# Nanobody design against an HK97 gp10 family phage protein

The chemical problem at this site was to cover aromatic and aliphatic side chains, spread over helices and loops, while accommodating the lysines, arginines and glutamates among them. The target was an HK97 gp10 family phage protein from Thermodesulfobacteriota. All structures and effects on binding were computed with a model, and none was measured.

Target sequence: MFQPIARIVEKGTLLTGQGAKIVRKAQVAAMHEATQFGVRAVKERTPQGVSGAAGGLLSTIQAEVRKRSSGVIGIIGTSSPYGLVVEKGRRPGKGFPPEGSMLRWIEVKMGVSREEAERIEFPLRRAIAKKGTKGAFMFEQTLKEDWQDFQRIFDRHGVTIARELDK

Starting nanobody: QVQLQESGGGLVQAGGSLRLSCAASGTTLSDFMNGWYRQAPGKEREFVAAILLADITVYADSVKGRFTISRDNAKNTVYLQMNSLKPEDTAVYYCAVLIFLFGGGEGFDYWGQGTQVTVSS

Backbone model:
Amino acid sequence: MFQPIARIVEKGTLLTGQGAKIVRKAQVAAMHEATQFGVRAVKERTPQGVSGAAGGLLSTIQAEVRKRSSGVIGIIGTSSPYGLVVEKGRRPGKGFPPEGSMLRWIEVKMGVSREEAERIEFPLRRAIAKKGTKGAFMFEQTLKEDWQDFQRIFDRHGVTIARELDK
Amino acid sequence: QVQLQESGGGLVQAGGSLRLSCAASGTTLSDFMNGWYRQAPGKEREFVAAILLADITVYADSVKGRFTISRDNAKNTVYLQMNSLKPEDTAVYYCAVLIFLFGGGEGFDYWGQGTQVTVSS
Repeated sequence: MFQPIARIVEKGTLLTGQGAKIVRKAQVAAMHEATQFGVRAVKERTPQGVSGAAGGLLSTIQAEVRKRSSGVIGIIGTSSPYGLVVEKGRRPGKGFPPEGSMLRWIEVKMGVSREEAERIEFPLRRAIAKKGTKGAFMFEQTLKEDWQDFQRIFDRHGVTIARELDK
Repeated sequence: QVQLQESGGGLVQAGGSLRLSCAASGTTLSDFMNGWYRQAPGKEREFVAAILLADITVYADSVKGRFTISRDNAKNTVYLQMNSLKPEDTAVYYCAVLIFLFGGGEGFDYWGQGTQVTVSS
């Protein structure tokens, strides 16, 4: 299931008449260009292991452009169930990762048997709860560090934008 | 930028010992998970040992009791003490660090260049 993480929101001026269709078409075109750039920029910042890029988070990063009566929204997100955890990490003291949730991950990352993964899962979950984990913030950094590039795209189309990050 | 540099490889007789070192820059190893992998010619890279959060250690069955992973936090260096070496241990040994939990793929996020270990019979 696609999870929205970052939004680019067009700040539309209410228009009526024949010009509104032309303006809306330009807004949609600008948003498609911007979200394509954003997907590439997020992918460049997304962590990957030596063997992991093909089956991992990268292939799930995509964009959606939605039209509303009040304007156009660009959404950049992921269909990976791990997307938010990789983006934001886990703060110290936020409690334990769910029981059993790390078994497959341990097996895959370390190439060990299920029996060995079961032995180390609880101590590892406890350590994560106490210490937390680092977030990659690939969506957040894209919006912050590349915002001028997003603005240049929209400026070429005469469109005003704002950004939102999903919580 | 994370950089990992392995050292301590070489040629050793069966039954001998070596200690591999992996010095890190651009990251603090004690904040993350560290591991050693190895790759023999014609084989896939395989897990050897890891030191996880809270200093939990994990070993491949083939090296349990012979190899010991450790870390010196002041030197930002992880070690692999290899005792009772066998010709089957001959491989390029890679240091690795895992910074981003639940990242894609198998294995770790950053890798060193590798150091050759050759065990003669």

Numbering ran sequentially along each chain and followed no antibody scheme. Each variant was made by editing the incumbent, the best nanobody up to that point.

1. The variant with p.Met33Asn and p.Ile99Ala was predicted to bind far better than the start. In CDR1, Met33 had rested against target Trp105 and Leu124, which Asn33 only grazed. In CDR3, Ala99 traded a faint contact with target Lys134 for faint ones with Trp105 and Thr133. The nanobody shifted, and its Gln1 reached target Glu44, Arg45 and Glu145. Smaller side chains may have let it settle differently, though neither edit was tested alone. Both were carried forward.

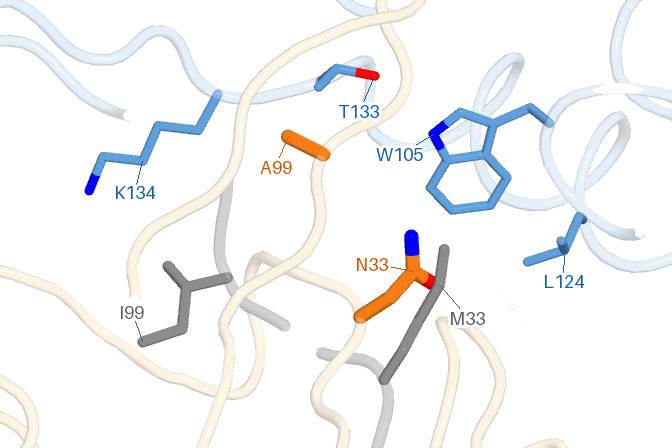
The edits p.Met33Asn and p.Ile99Ala, old side chains gray and new ones orange, with target Trp105, Leu124, Thr133 and Lys134 in blue. The close-ups each come from a single predicted structure, whose polar contacts are dashed; a bond that most other predictions lack is treated as absent in the text.

2. Adding p.Asp55Gly, p.Thr57Ile and p.Leu98Lys put the variant ahead in the prediction. Lys98 kept leucine's contact with target Trp105, added Met110 and hydrogen-bonded to the Lys109 backbone, as suits a hydrocarbon stem with a polar tip. In CDR2, Ile57 gained a backbone hydrogen bond to target Arg119, while position 55 had no lasting contact before or after. Credit could not be divided, and all three edits entered the incumbent.

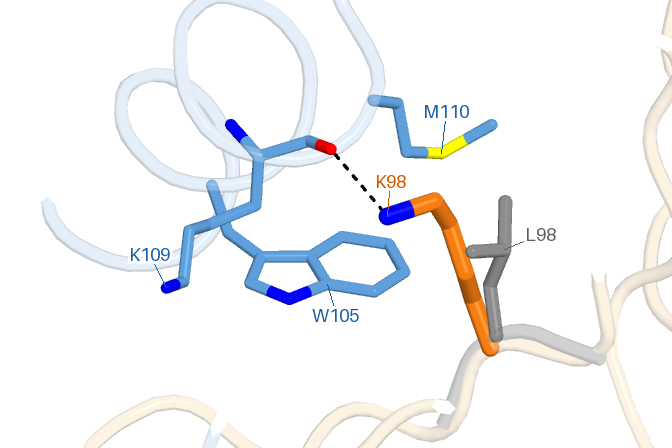
The edit p.Leu98Lys beside target Trp105, Lys109 and Met110.

3. Together, p.Ala50Val, p.Phe100Leu and p.Gly104Tyr came out far behind in the prediction and were discarded. The variant could not be placed reliably. Binder Phe100 had nestled among target Pro97, Ser101, Met102, Trp105 and Ile128, a pocket that leucine might fill poorly. Added bulk at binder positions 50 and 104, both previously in light contact, could also have interfered.

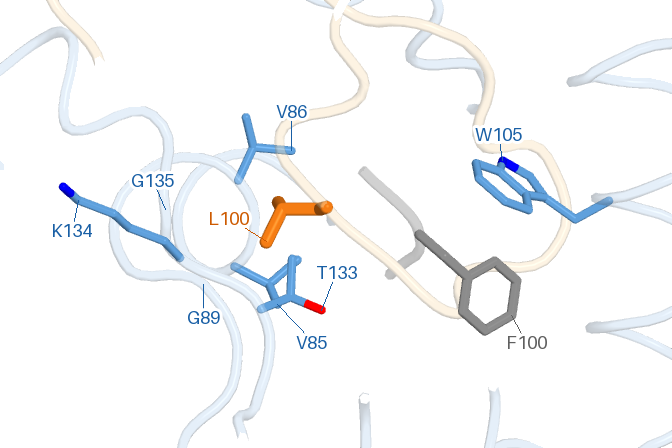
The edit p.Phe100Leu, overlaid on the earlier pose, near target Val85, Val86, Trp105 and Thr133.

4. With p.Thr28Asp, p.Ile56Asp and p.Lys98Phe, the nanobody was predicted to bind far worse, and the incumbent stood. Ile56 had covered target Ile120, Pro123 and Leu124, whereas Asp56 merely brushed Pro123; a carboxylate probably suited this greasy patch badly. Phe98 still lay against target Trp105 but lost the hydrogen bond to Lys109. Binder position 28 made no stable contact either way.

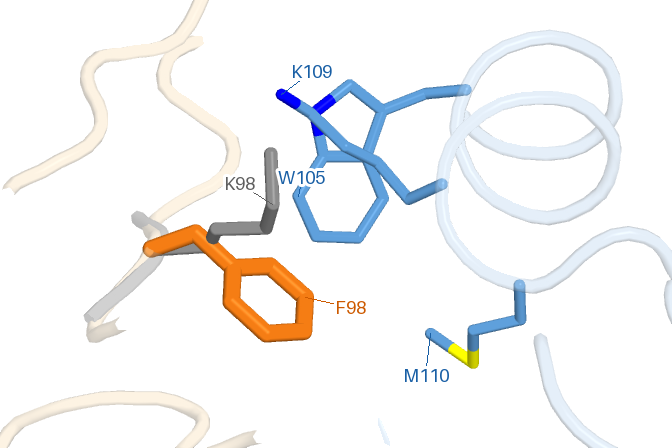
The edit p.Lys98Phe, old binder overlaid on the new pose, with target Trp105, Lys109 and Met110.

5. The combination of p.Ile57Trp, p.Asp109Tyr and p.Tyr110Met fell far behind in the prediction and was dropped. In the incumbent, Ile57 and Asp109 made backbone hydrogen bonds to target Arg119 and Gln48, respectively, and Tyr110 leaned on target Pro47. New side chains need not break backbone bonds, and without a trustworthy pose the cause remained unclear.

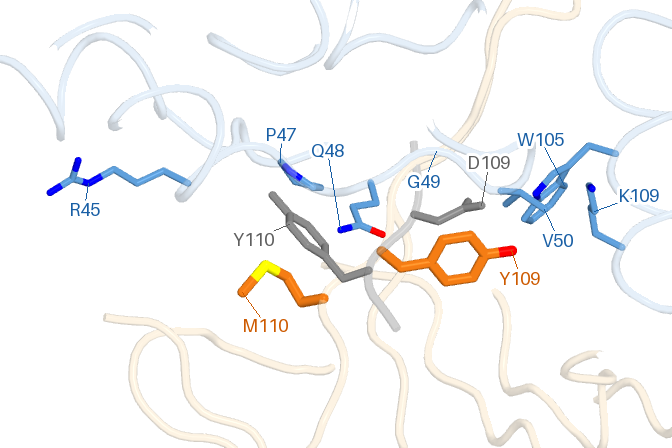
The edits p.Asp109Tyr and p.Tyr110Met near target Arg45, Pro47, Gln48 and Val50.

6. The reversions p.Ile57Thr and p.Ala99Ile gave a variant predicted to bind far worse, so neither was kept. Thr57 lost the bond to target Arg119, and Ile99 met target Pro47 in place of alanine's light contacts with Trp105 and Thr133. The pose shifted, and binder Gln1 lost its bonds to target Glu44 and Glu145. This fitted the idea that a small residue at 99 helped seat the nanobody, without isolating it.

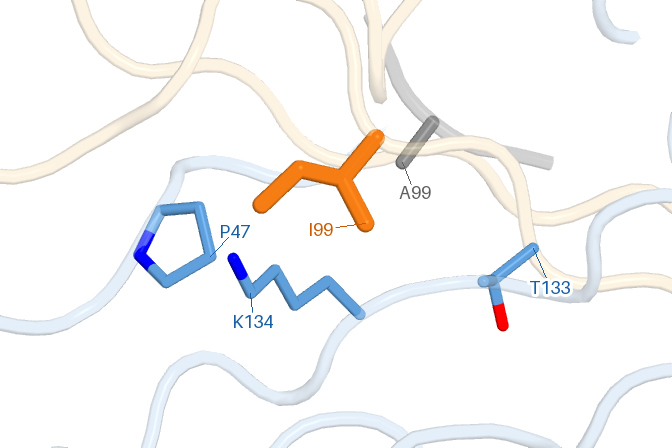
The edit p.Ala99Ile with target Pro47, Thr133 and Lys134.

7. The variant carrying p.Phe32Val, p.Phe108Gly and p.Tyr110Phe came out far behind in the prediction and was set aside. No dependable pose emerged. Binder Phe32 had lain against target Lys134, Phe108 against target Pro47, Val86 and Ala136, and Tyr110 against that same proline. Removing two rings plausibly cost more than removing a hydroxyl, and glycine may also have loosened CDR3.

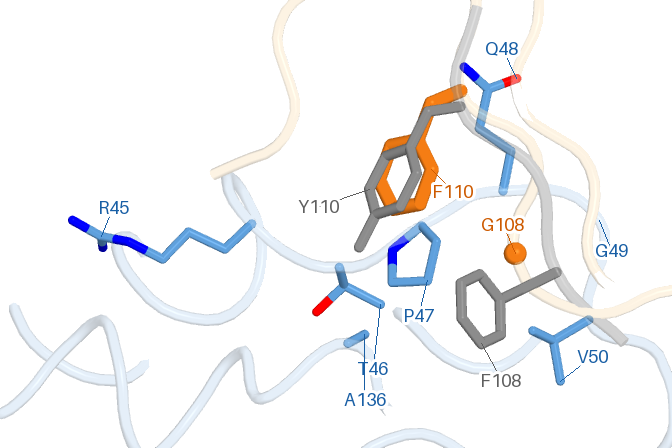
The edits p.Phe108Gly and p.Tyr110Phe, overlaid on the earlier pose, near target Pro47, Gln48 and Ala136.

8. Predicted binding was far worse after p.Asp31Asn, p.Leu53Ile and p.Phe102Trp, leaving the incumbent in place. Trp102 kept phenylalanine's packing with target Arg90, Pro97 and Pro98 and added Tyr82, Val85, Phe96 and Ile128, while Ile53 added target Ala127. However, neutral Asn31 gave up the salt bridges to target Lys131 and Lys134, and binder Gln1 lost its contacts. Broader packing apparently did not make up for the losses.

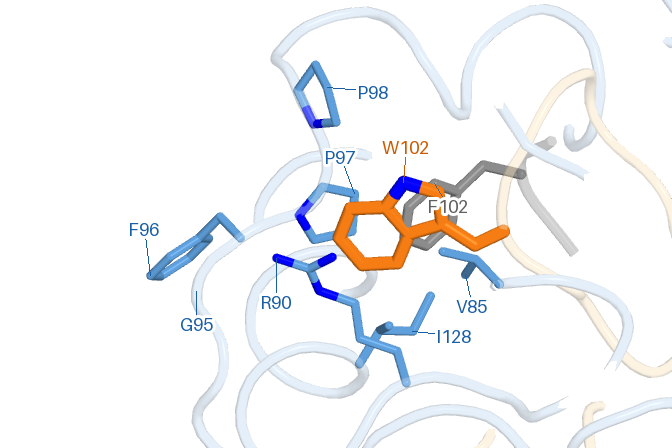
The edit p.Phe102Trp, old binder overlaid on the new pose, with target Val85, Arg90, Phe96, Pro97 and Pro98.

9. The pair p.Asp31Leu and p.Gly105Ala landed far behind in the prediction and was rejected. Its pose was uncertain, but leucine could not have replaced aspartate's salt bridges to target Lys131 and Lys134. Binder Gly105 had skimmed target Gly49, Val50, Ser51 and Tyr82, where even a methyl group might have been awkward.

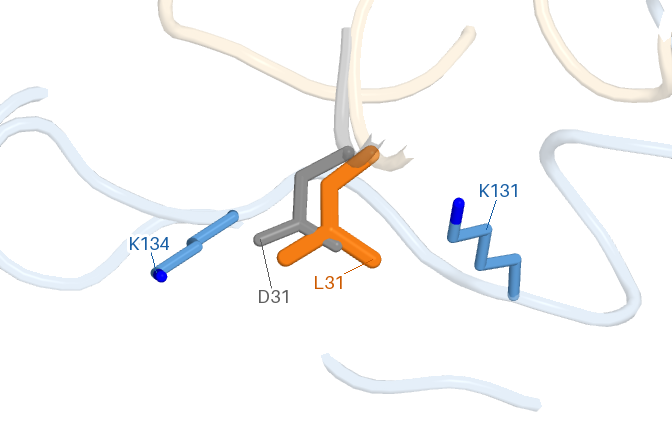
The edit p.Asp31Leu, overlaid on the earlier pose, beside target Lys131 and Lys134.

10. A variant with p.Gly104Asn and p.Gly107Asp was predicted to bind far worse and went no further. Asn104 lost glycine's light contact with target Tyr82 and Val85. Where Gly107 had grazed target Gly49 and Val50, Asp107 pressed against Val50 and formed a salt bridge with target Lys109. Yet the nanobody moved, losing hydrogen bonds to target Glu145 and Met110. The glycines may have permitted a loop shape worth more than the new charge pair.

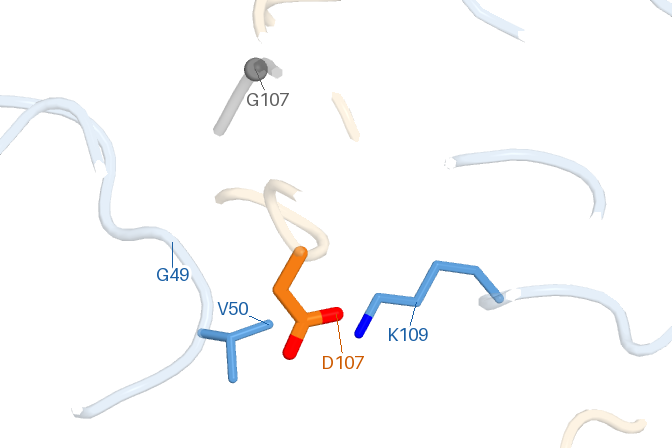
The edit p.Gly107Asp, old binder overlaid on the new pose, with target Gly49, Val50 and Lys109.

11. The prediction placed p.Ile56Tyr, p.Gly105Leu and p.Tyr110Met far behind the incumbent, which was retained. With no reliable pose, explanations were tentative. Tyrosine may have fitted poorly where Ile56 had met target Ile120, Pro123 and Leu124. Leucine may have crowded the space near target Val50, and methionine removed the ring that had rested on target Pro47.

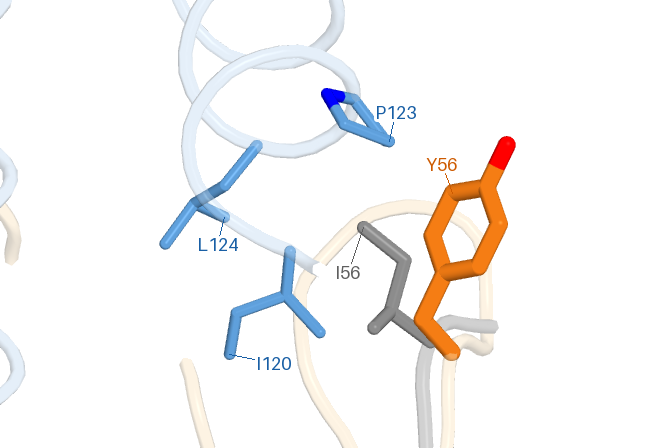
The edit p.Ile56Tyr, overlaid on the earlier pose, with target Ile120, Pro123 and Leu124.

12. With p.Lys98Asn and p.Tyr110Phe, the variant was predicted to bind about as well as the incumbent, which stayed. Asn98 held on to target Trp105 but lost Met110 and the bond to Lys109, while Phe110 kept target Pro47 and added Ala136. Elsewhere, binder Tyr37 switched its hydrogen bond to the target Lys109 backbone, and binder Gln1 and Gly26 gained bonds to target Gln141. Neither the lysine's charge nor the tyrosine's hydroxyl seemed essential, although gains may have masked losses.

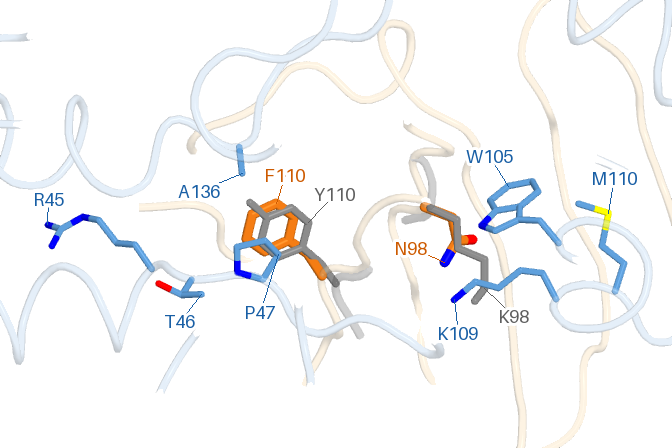
The edits p.Tyr110Phe and p.Lys98Asn with target Pro47, Trp105, Lys109, Met110 and Ala136.

13. Combining p.Leu53Ile with p.Asp109Pro made predicted binding far worse, and both edits were dropped. The variant had no convincing placement. Binder Asp109 had paired backbone to backbone with target Gln48, and proline, which lacks an amide hydrogen and restricts the chain, could have disrupted that arrangement. It was the likelier cause, since Ile53 had preserved leucine's contact with target Leu124 in variant 8, though that variant also fared badly.

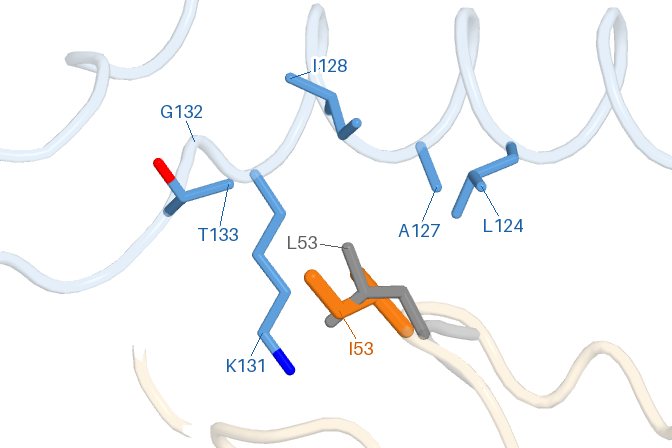
The edit p.Leu53Ile near target Leu124, Ala127, Ile128 and Lys131.

14. The edits p.Asp31Glu, p.Leu52Asn and p.Gly105Asp came out far behind in the prediction and were not adopted. Glu31 kept the charge but lost the salt bridges to target Lys131 and Lys134, suggesting that reach mattered too. Asn52 still contacted target Met110 and Leu124, now setting a polar amide against nonpolar partners. Asp105 left glycine's neighbors around target Val50 for a salt bridge with target Arg104, which did not rescue the variant.

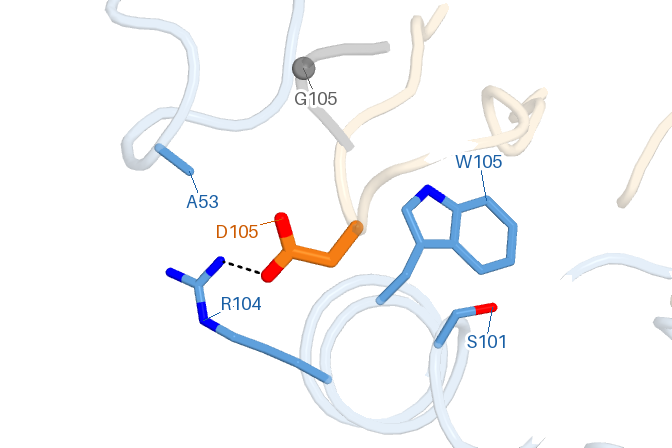
The edit p.Gly105Asp, old binder overlaid on the new pose, with target Ser101, Arg104 and Trp105.

15. The nanobody bearing p.Gly26Thr, p.Ile56Lys and p.Phe100Leu was predicted to bind far worse, so the incumbent held. Its position on the target was unresolved. Gly26 had only brushed target Gln141, but the other edits altered substantial hydrophobic contacts. A charge facing target Ile120, Pro123 and Leu124, or the loss of the ring beside target Trp105 and Ile128, could each have been costly.

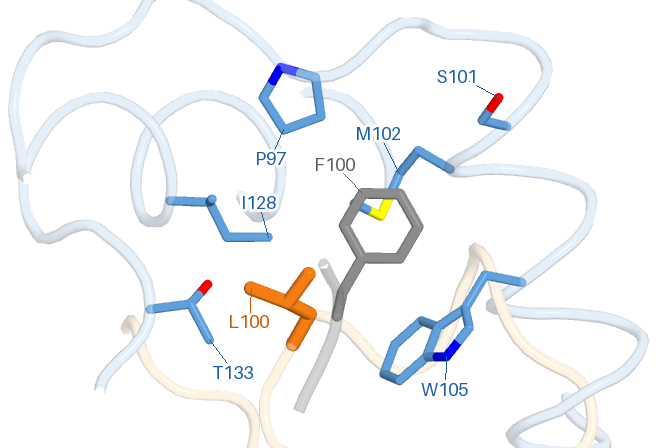
The edit p.Phe100Leu, overlaid on the earlier pose, among target Pro97, Met102, Trp105 and Ile128.

16. Making p.Leu53Phe and p.Phe108Tyr left the variant far behind in the prediction, and neither edit was kept. No credible pose was found. Binder Leu53 had rested on target Leu124, and Phe108 on target Pro47, Val86 and Ala136. These nonpolar sites may have lacked room for a ring and a hydroxyl, respectively, but the effects could not be separated.

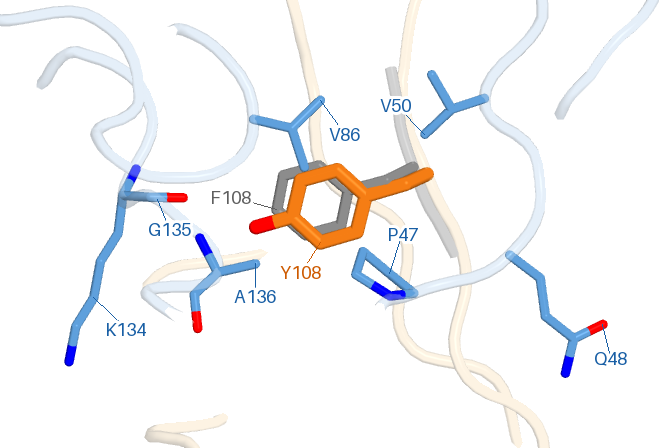
The edit p.Phe108Tyr, overlaid on the earlier pose, near target Pro47, Val86 and Ala136.

The best design overall was variant 2, predicted to bind far better than the start and modelled with a confident interface. It carried p.Met33Asn, p.Asp55Gly, p.Thr57Ile, p.Leu98Lys and p.Ile99Ala.

Final nanobody: QVQLQESGGGLVQAGGSLRLSCAASGTTLSDFNNGWYRQAPGKEREFVAAILLAGIIVYADSVKGRFTISRDNAKNTVYLQMNSLKPEDTAVYYCAVKAFLFGGGEGFDYWGQGTQVTVSS

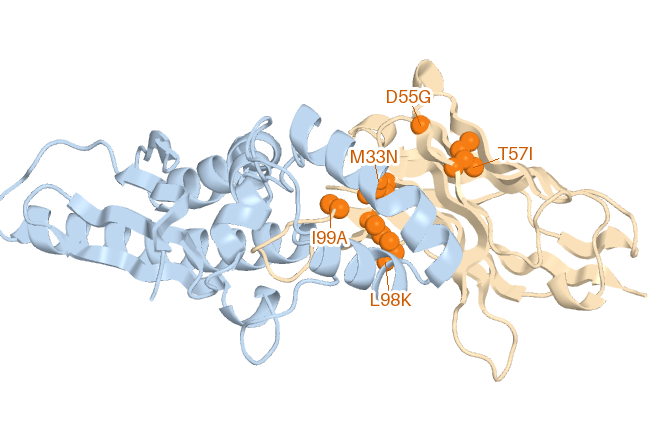
The whole final complex, target pale blue and binder pale orange, with side chains that differ from the start as orange spheres.

The predictions favored a binder with closely fitted hydrophobic side chains. In CDR3, this meant Phe100 in the pocket by target Trp105, Leu101 on target Val85 and Val86, Phe102 on target Pro97 and Pro98, and Phe108 with either tyrosine or phenylalanine at 110 around target Pro47. In CDR2, aliphatic residues at 52, 53, 56 and 58 covered the target surface around Met110, Ile120 and Leu124. The favored polar contacts included binder Asp31 with target Lys131 and Lys134, binder Gln1 with target Glu44 and Glu145, and backbone bonds from binder 57 and 109 to target Arg119 and Gln48.

The predictions also favored compact residues at binder positions 33 and 99 and glycines at 104, 105 and 107, and they accepted lysine or asparagine at 98. They disfavored variants that put a charge at 56, replaced Asp31, Phe100 or Phe108, or introduced proline at 109. Because edits came in groups, these preferences remained inferences, but the predictions did not favor extra packing or new salt bridges gained at the expense of the existing fit.